The target is an addiction module antidote protein of the HigA family, from Gammaproteobacteria.

Target sequence: MASFKRTRQPVHPGRIFRDDVLDELKISITRAASMLGISRKHLSKFVNEDTDCSPEMAHRLAKATNTSVASWMNMQNSLNIWREENNANNFEEIEPFDFALTV

Starting minibinder sequence: SRPNPIPVLLLLYQIGIEPKEAHKMEKEIQEIAEKSGGKLADKEVIIEGLEQYAAKLKAAGSDDAPDAENVEKNVEVIKAELAKAKKAQ

Backbone model:
Amino acid sequence: MASFKRTRQPVHPGRIFRDDVLDELKISITRAASMLGISRKHLSKFVNEDTDCSPEMAHRLAKATNTSVASWMNMQNSLNIWREENNANNFEEIEPFDFALTV
Amino acid sequence: SRPNPIPVLLLLYQIGIEPKEAHKMEKEIQEIAEKSGGKLADKEVIIEGLEQYAAKLKAAGSDDAPDAENVEKNVEVIKAELAKAKKAQ
Repeated sequence: MASFKRTRQPVHPGRIFRDDVLDELKISITRAASMLGISRKHLSKFVNEDTDCSPEMAHRLAKATNTSVASWMNMQNSLNIWREENNANNFEEIEPFDFALTV
Repeated sequence: SRPNPIPVLLLLYQIGIEPKEAHKMEKEIQEIAEKSGGKLADKEVIIEGLEQYAAKLKAAGSDDAPDAENVEKNVEVIKAELAKAKKAQ
């Protein structure tokens, strides 16, 4: 069973926005939050990786950067998958459903 | 003026390229676009850059071979989607 598997943690969308947009364009968090229509506190949490990229945030970022909503959501999804595959909680209490049951 | 690098960087991050390498590739992709004189579509320039990167990974050694194959598979998907979009027009 072949699948694409990442070996390193994917970049958080907030870090991408901070490093590749705000820092490159020299836009302060205060100004960027105003331009995005969100509170400074919310944007600060996002760029510090303390909150994830919601669909609404992805839409705002896509509009602001002339990119697609899918681009930002795909990046968040890759991060979510990586985090879960590396989660110490293995859910050992869950037994697989038995699709081979016969009479 | 500087072209918007974000669409290219997001794509490179999505296929698993590290930030420092993604920034290098983005600059190379811009150079390919400039040398083409605007004759290549943006997606064609990106595909050429990805193919060069995948070839570089294969040449670098066996430890990177699985990652290079994954990049090449993503490049083929991108090329197929581009071909479908061009045919639909």

All structures and binding effects described here were predicted by computation, not measured.

## Design 1: Y13H

Y13H, in the binder's first helix, was predicted to diminish binding sharply. The tyrosine had rested against target I16, D20 and M75, hydrogen-bonding to D20 and, through its backbone, to target R6. With histidine, no reliable binding pose emerged, perhaps because the smaller, more polar ring could not span that surface. The starting sequence remained the template, the best design so far.

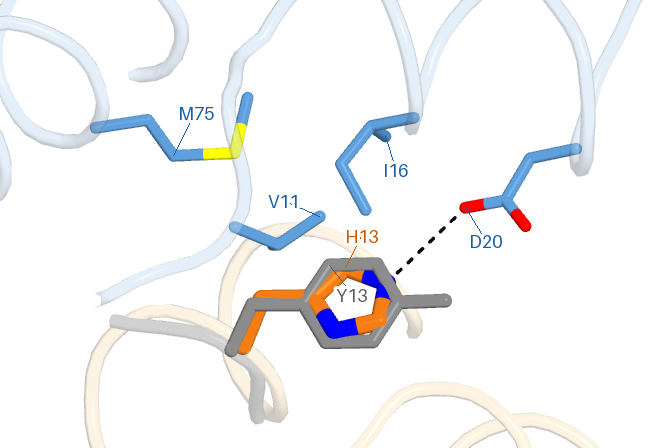
Y13H near target V11, I16, D20 and M75, with the old side chain gray, the new one orange and target residues blue. Here and below, any dashes link polar atoms that lie close in one sampled model; the text counts only contacts that most of the models share.

## Design 2: Y13H, Q14N, E18D

Combining Y13H with Q14N and E18D underperformed the template in silico. Binder Q14 had touched target N74 and hydrogen-bonded to target S78, while loop residue E18 had formed a salt bridge with target R8. Shorter side chains may have fallen out of reach, but the pose was too uncertain to tell.

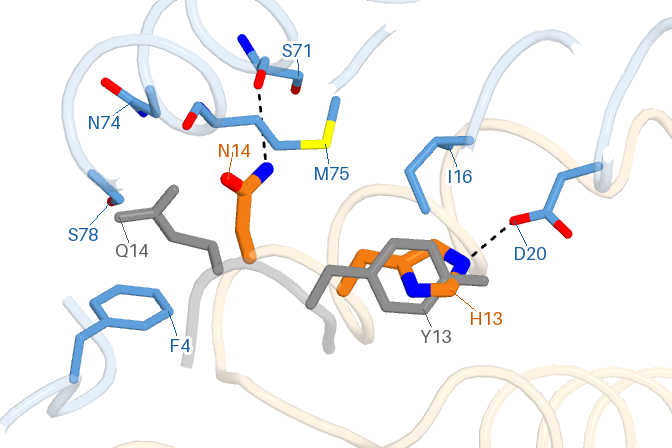
Y13H and Q14N near target I16, D20, N74, M75 and S78.

## Design 3: D67L

D67L, in helix 4, was predicted to boost binding. The aspartate had made no lasting target contact, whereas leucine settled against target F4. A nonpolar side chain can cover an aromatic ring without the cost of burying a charge, which probably explained the gain. This design became the template.

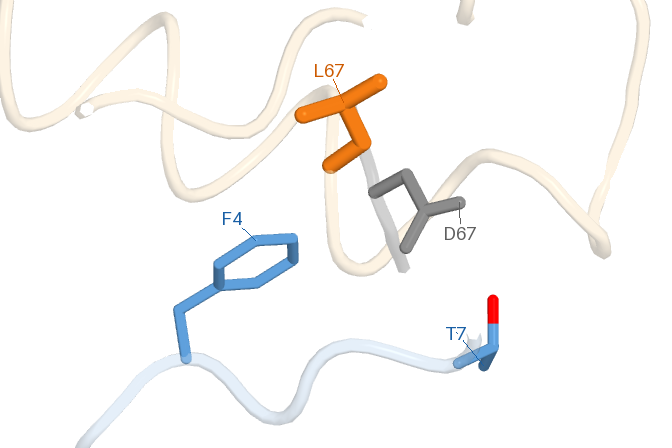
D67L beside target F4 and T7.

## Design 4: L9A

L9A came out far behind in the prediction. This helix 1 leucine had leaned on target D20, and the alanine variant could not be placed with confidence. A methyl group was probably too small to fill the same space.

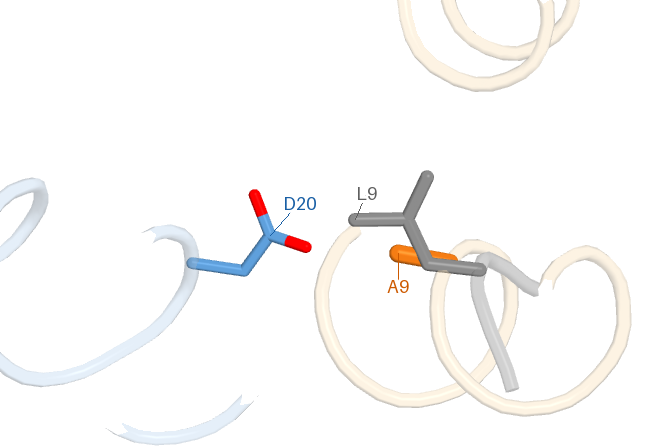
L9A beside target D20.

## Design 5: L10A, Y13F, E18Y

Together, L10A, Y13F and E18Y greatly underperformed in silico. Binder L10 had nestled among target I16, T67, S71 and W72, and binder E18 had lain against target R8. No dependable pose remained. Lost nonpolar bulk at position 10 and loss of the hydroxyl that binder Y13 offered target D20 were both plausible causes.

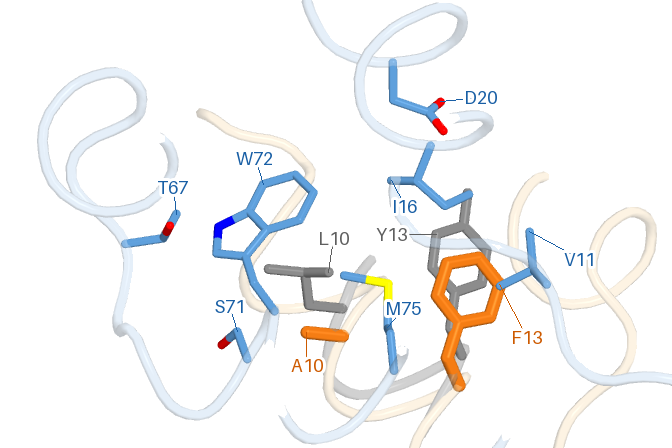
L10A and Y13F among target I16, D20, T67, S71, W72 and M75.

## Design 6: Y13Q, L67H

Pairing Y13Q with L67H was predicted to diminish binding greatly. Glutamine removed the ring that had covered target V11, I16 and M75, while histidine put a more polar group in place of the leucine on target F4. Either could have weakened hydrophobic packing, although the complex was too uncertain to show which.

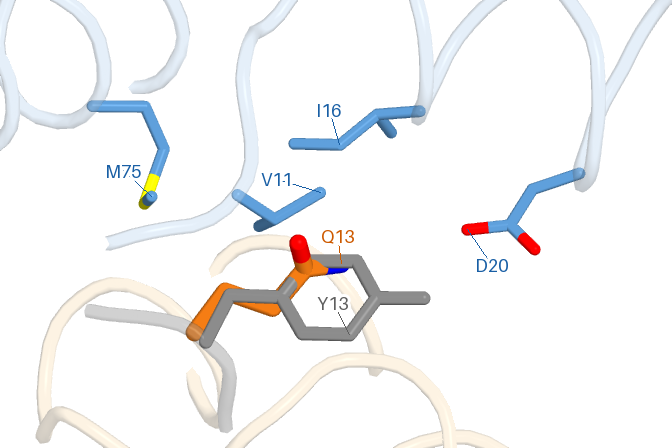
Y13Q laid onto the template's pose, near target V11, I16, D20 and M75.

## Design 7: Y13L, Q14L, N70L

The design carrying Y13L, Q14L and N70L fell far behind in the prediction. Leucine side chains could not reproduce the hydrogen bonds from binder Y13 and Q14 to target D20 and S78, and N70L altered a helix 4 contact with target F4. No convincing pose was found, suggesting that hydrophobicity alone was not enough.

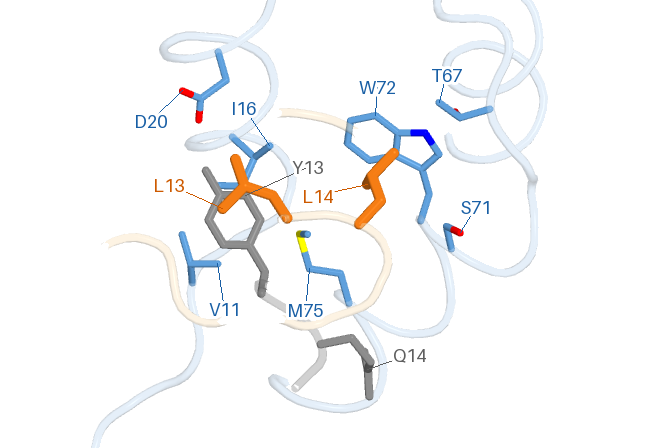
Y13L and Q14L near target V11, I16, D20, S71 and M75.

## Design 8: R2L, N70V

R2L with N70V underperformed by a wide margin in silico. Binder R2, in the N-terminal loop, had formed a salt bridge with target E24, and binder N70 had rested on target F4. Neither replacement held a steady contact, and binder Q14 also lost its hydrogen bond to target S78. These losses could not be weighed separately.

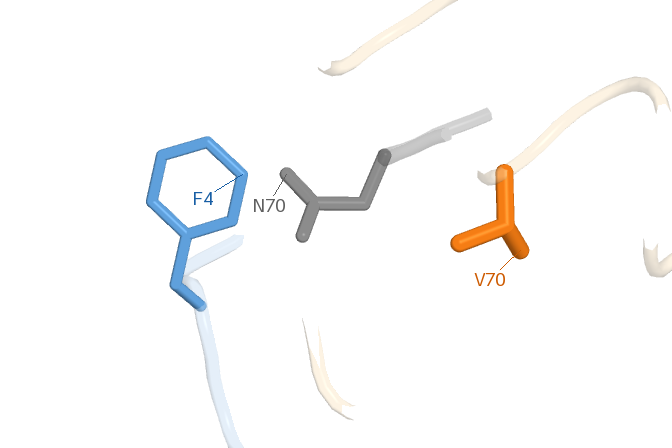
N70V beside target F4.

## Design 9: N4E

A large predicted drop in binding followed N4E. This loop asparagine had hydrogen-bonded to the backbone of target T65, and the variant had no trustworthy pose. Glutamate is longer, charged and unable to donate a side-chain hydrogen bond, any of which might have made it a poor backbone partner.

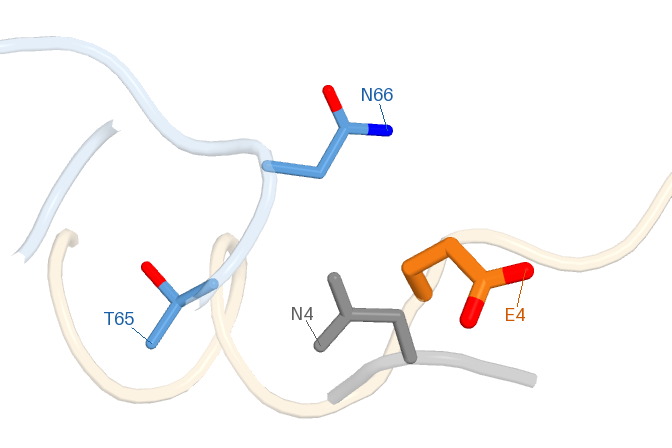
N4E beside target T65 and N66.

## Design 10: R2N, Q14N

R2N and Q14N together came out ahead in the prediction. Binder N14 kept the contacts with target R6 and N74, and traded the hydrogen bond to target S78 for bonds to target N74 and the S71 backbone. Binder L10 shifted from target I16 to M75.

The shorter amide may have fitted the target helix better, though it was never tested alone and had not rescued Y13H in design 2. Binder N2 gave up the salt bridge to target E24, which therefore seemed dispensable. Both substitutions entered the template.

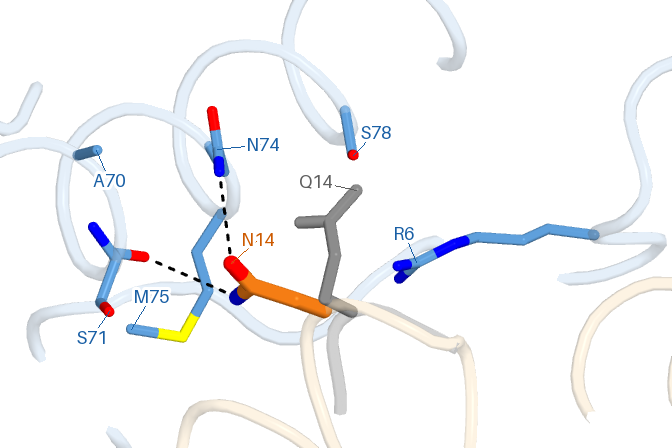
Q14N among target R6, S71, N74, M75 and S78.

## Design 11: L10K, G16D

L10K plus G16D was predicted to diminish binding severely. Binder L10 had sat against target T67, S71, W72 and M75, while G16, in a binder loop, had only grazed target R6. The variant could not be positioned reliably. Placing lysine's charge in a largely nonpolar site seemed the likelier problem, but losing glycine's flexibility may also have mattered.

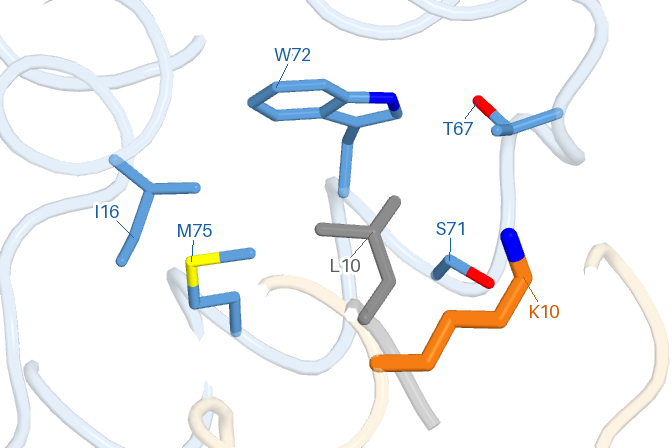
L10K among target I16, T67, S71, W72 and M75.

## Design 12: P7A, M25L, E48I

The combination of P7A, M25L and E48I outperformed the template in silico. In helix 1, alanine only brushed target T67, where proline had packed. Binder positions 25 and 48, in helices 2 and 3, had no stable target contact before or after.

Elsewhere, binder N4 added a hydrogen bond to the target N66 backbone, and binder N14 packed against target M75. Binder L10 returned from target M75 to I16, and binder P19 left target V11. These rearrangements did not clearly explain the gain. All three substitutions were carried forward.

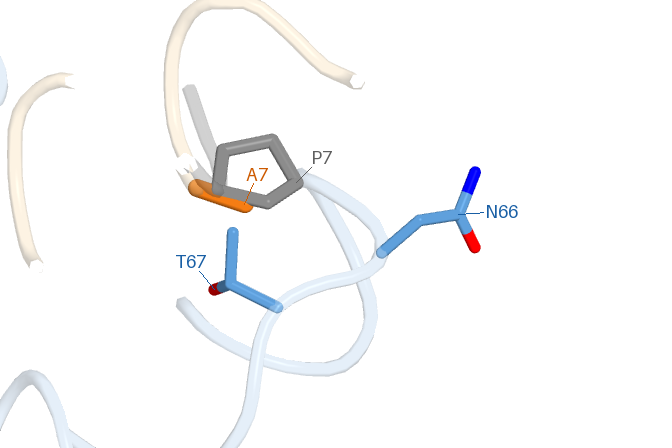
P7A beside target N66 and T67.

## Design 13: Y13M, N14Y, H23D

With Y13M, N14Y and H23D, the design came out far behind in the prediction. Methionine still reached target V11 and I16 but lost D20 and M75. Tyrosine at position 14 gave up the hydrogen bonds to the target S71 and M75 backbones. In helix 2, aspartate replaced a hydrogen bond to target D20 with a nearby negative charge, probably adding repulsion.

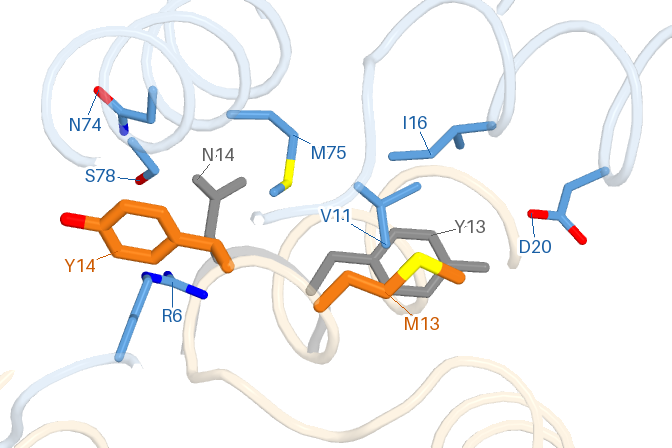
Y13M and N14Y near target R6, V11, I16, D20, N74 and M75.

## Design 14: N14S, H23R, P66F

N14S, H23R and P66F jointly underperformed in silico. Arginine formed salt bridges with target D19 and D20, and phenylalanine in helix 4 met target R6, but serine lost the asparagine's hydrogen bonds. The binder shifted: its L67 and N70 left target F4, and its Y13 lost the backbone bond to target R6. The new contacts apparently did not repay those losses.

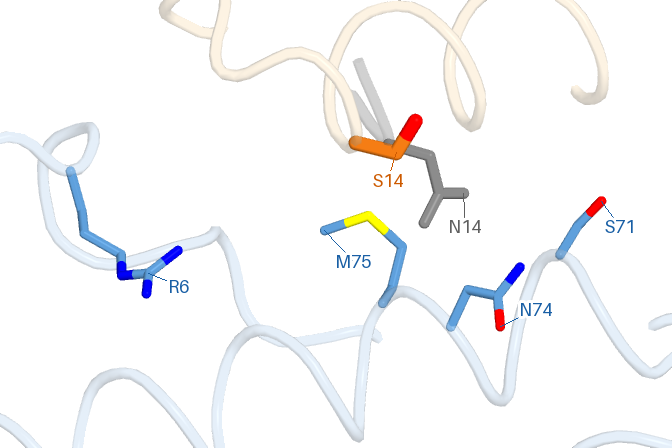
N14S near target R6, S71, N74 and M75.

## Design 15: N4T, L10N, E69Y

Introducing N4T, L10N and E69Y was predicted to diminish binding steeply. Threonine lost the hydrogen bonds to the target T65 and N66 backbones. Binder N10 hydrogen-bonded to target S71 but left I16 and T67, and its polar amide was probably a poor match for target W72 and M75. Binder position 69 made no persistent contact either way.

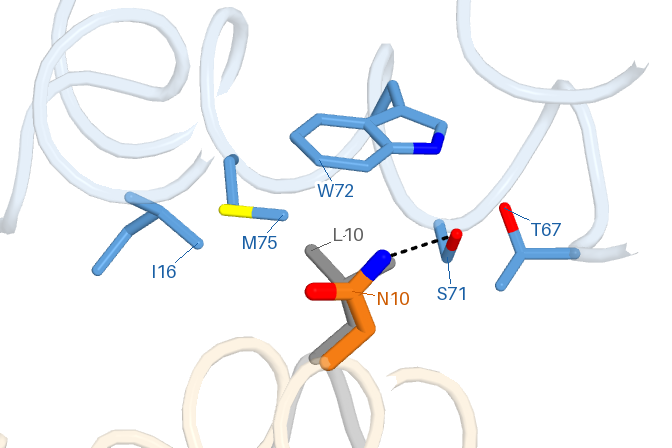
L10N among target I16, T67, S71, W72 and M75.

## Design 16: L9V, N14D

L9V with N14D trailed the template by far in the prediction. Valine still touched target D20, but aspartate lost the asparagine's hydrogen bonds and merely skimmed target M1, F4 and R6, possibly because its side chain lacks a donor. Binder L10 and Y13 both left target I16, and Y13 lost its hydrogen bond to target D20.

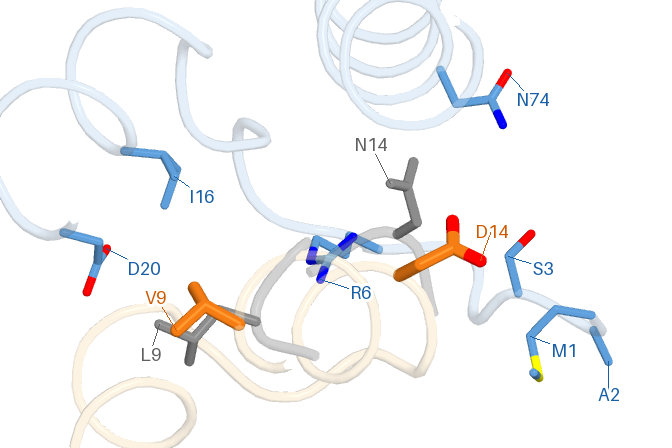
L9V and N14D near target M1, R6, I16, D20 and N74.

## Design 17: L9Y

L9Y underperformed heavily in silico. The tyrosine kept the contact with target D20 and also reached target I16. However, binder L10 lost I16, binder I6 lost D20, and binder Y13 no longer hydrogen-bonded to D20. The larger ring seemed to win its extra contact by displacing its neighbors.

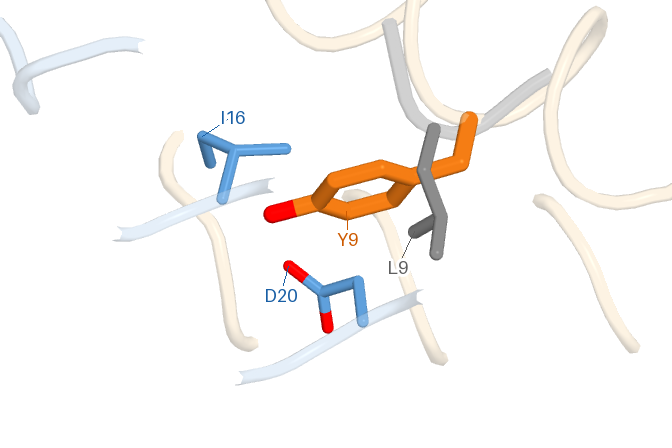
L9Y beside target I16 and D20.

## The best design and what the predictions favored

Design 12 was the best overall, far ahead of the start in predicted binding and with a confidently modeled interface. It carried R2N, P7A, Q14N, M25L, E48I and D67L.

Final sequence: SNPNPIAVLLLLYNIGIEPKEAHKLEKEIQEIAEKSGGKLADKEVIIIGLEQYAAKLKAAGSDDAPLAENVEKNVEVIKAELAKAKKAQ

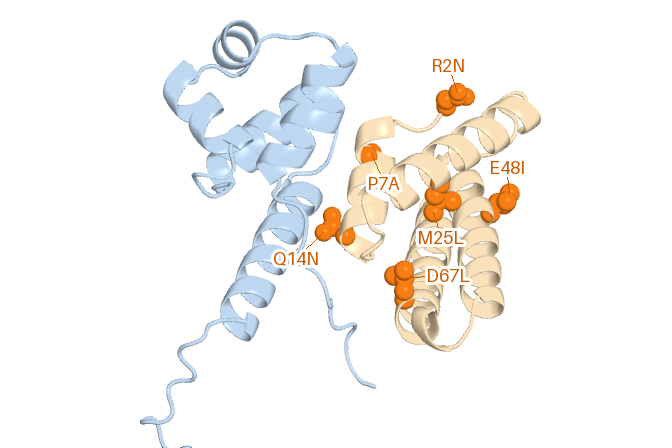
The final complex, with the target pale blue, the binder pale orange and side chains that differ from the start as orange spheres.

The predictions favored an interface built on binder helix 1. Its nonpolar I6 lay against target D20, V21 and T67, and its L10 against target I16, T67, S71 and W72. Position 9 preferred leucine to both alanine and tyrosine. Tyrosine suited position 13, probably by offering a ring to target V11, I16 and M75 and a hydroxyl to target D20. At position 14, asparagine's short, neutral amide appeared best for reaching the target backbone.

Around that helix, the favored binder had N4 hydrogen-bonding to the target T65 and N66 backbones, H23 hydrogen-bonding to target D20, and a hydrophobic L67 alongside N70 on target F4. The predictions argued against acidic residues at binder positions 4, 14 and 23, small or polar residues at 10, and every replacement tried for Y13, although much of that evidence came from combined substitutions. They also disfavored adding salt bridges or aromatic contacts at the expense of the existing packing and hydrogen bonds.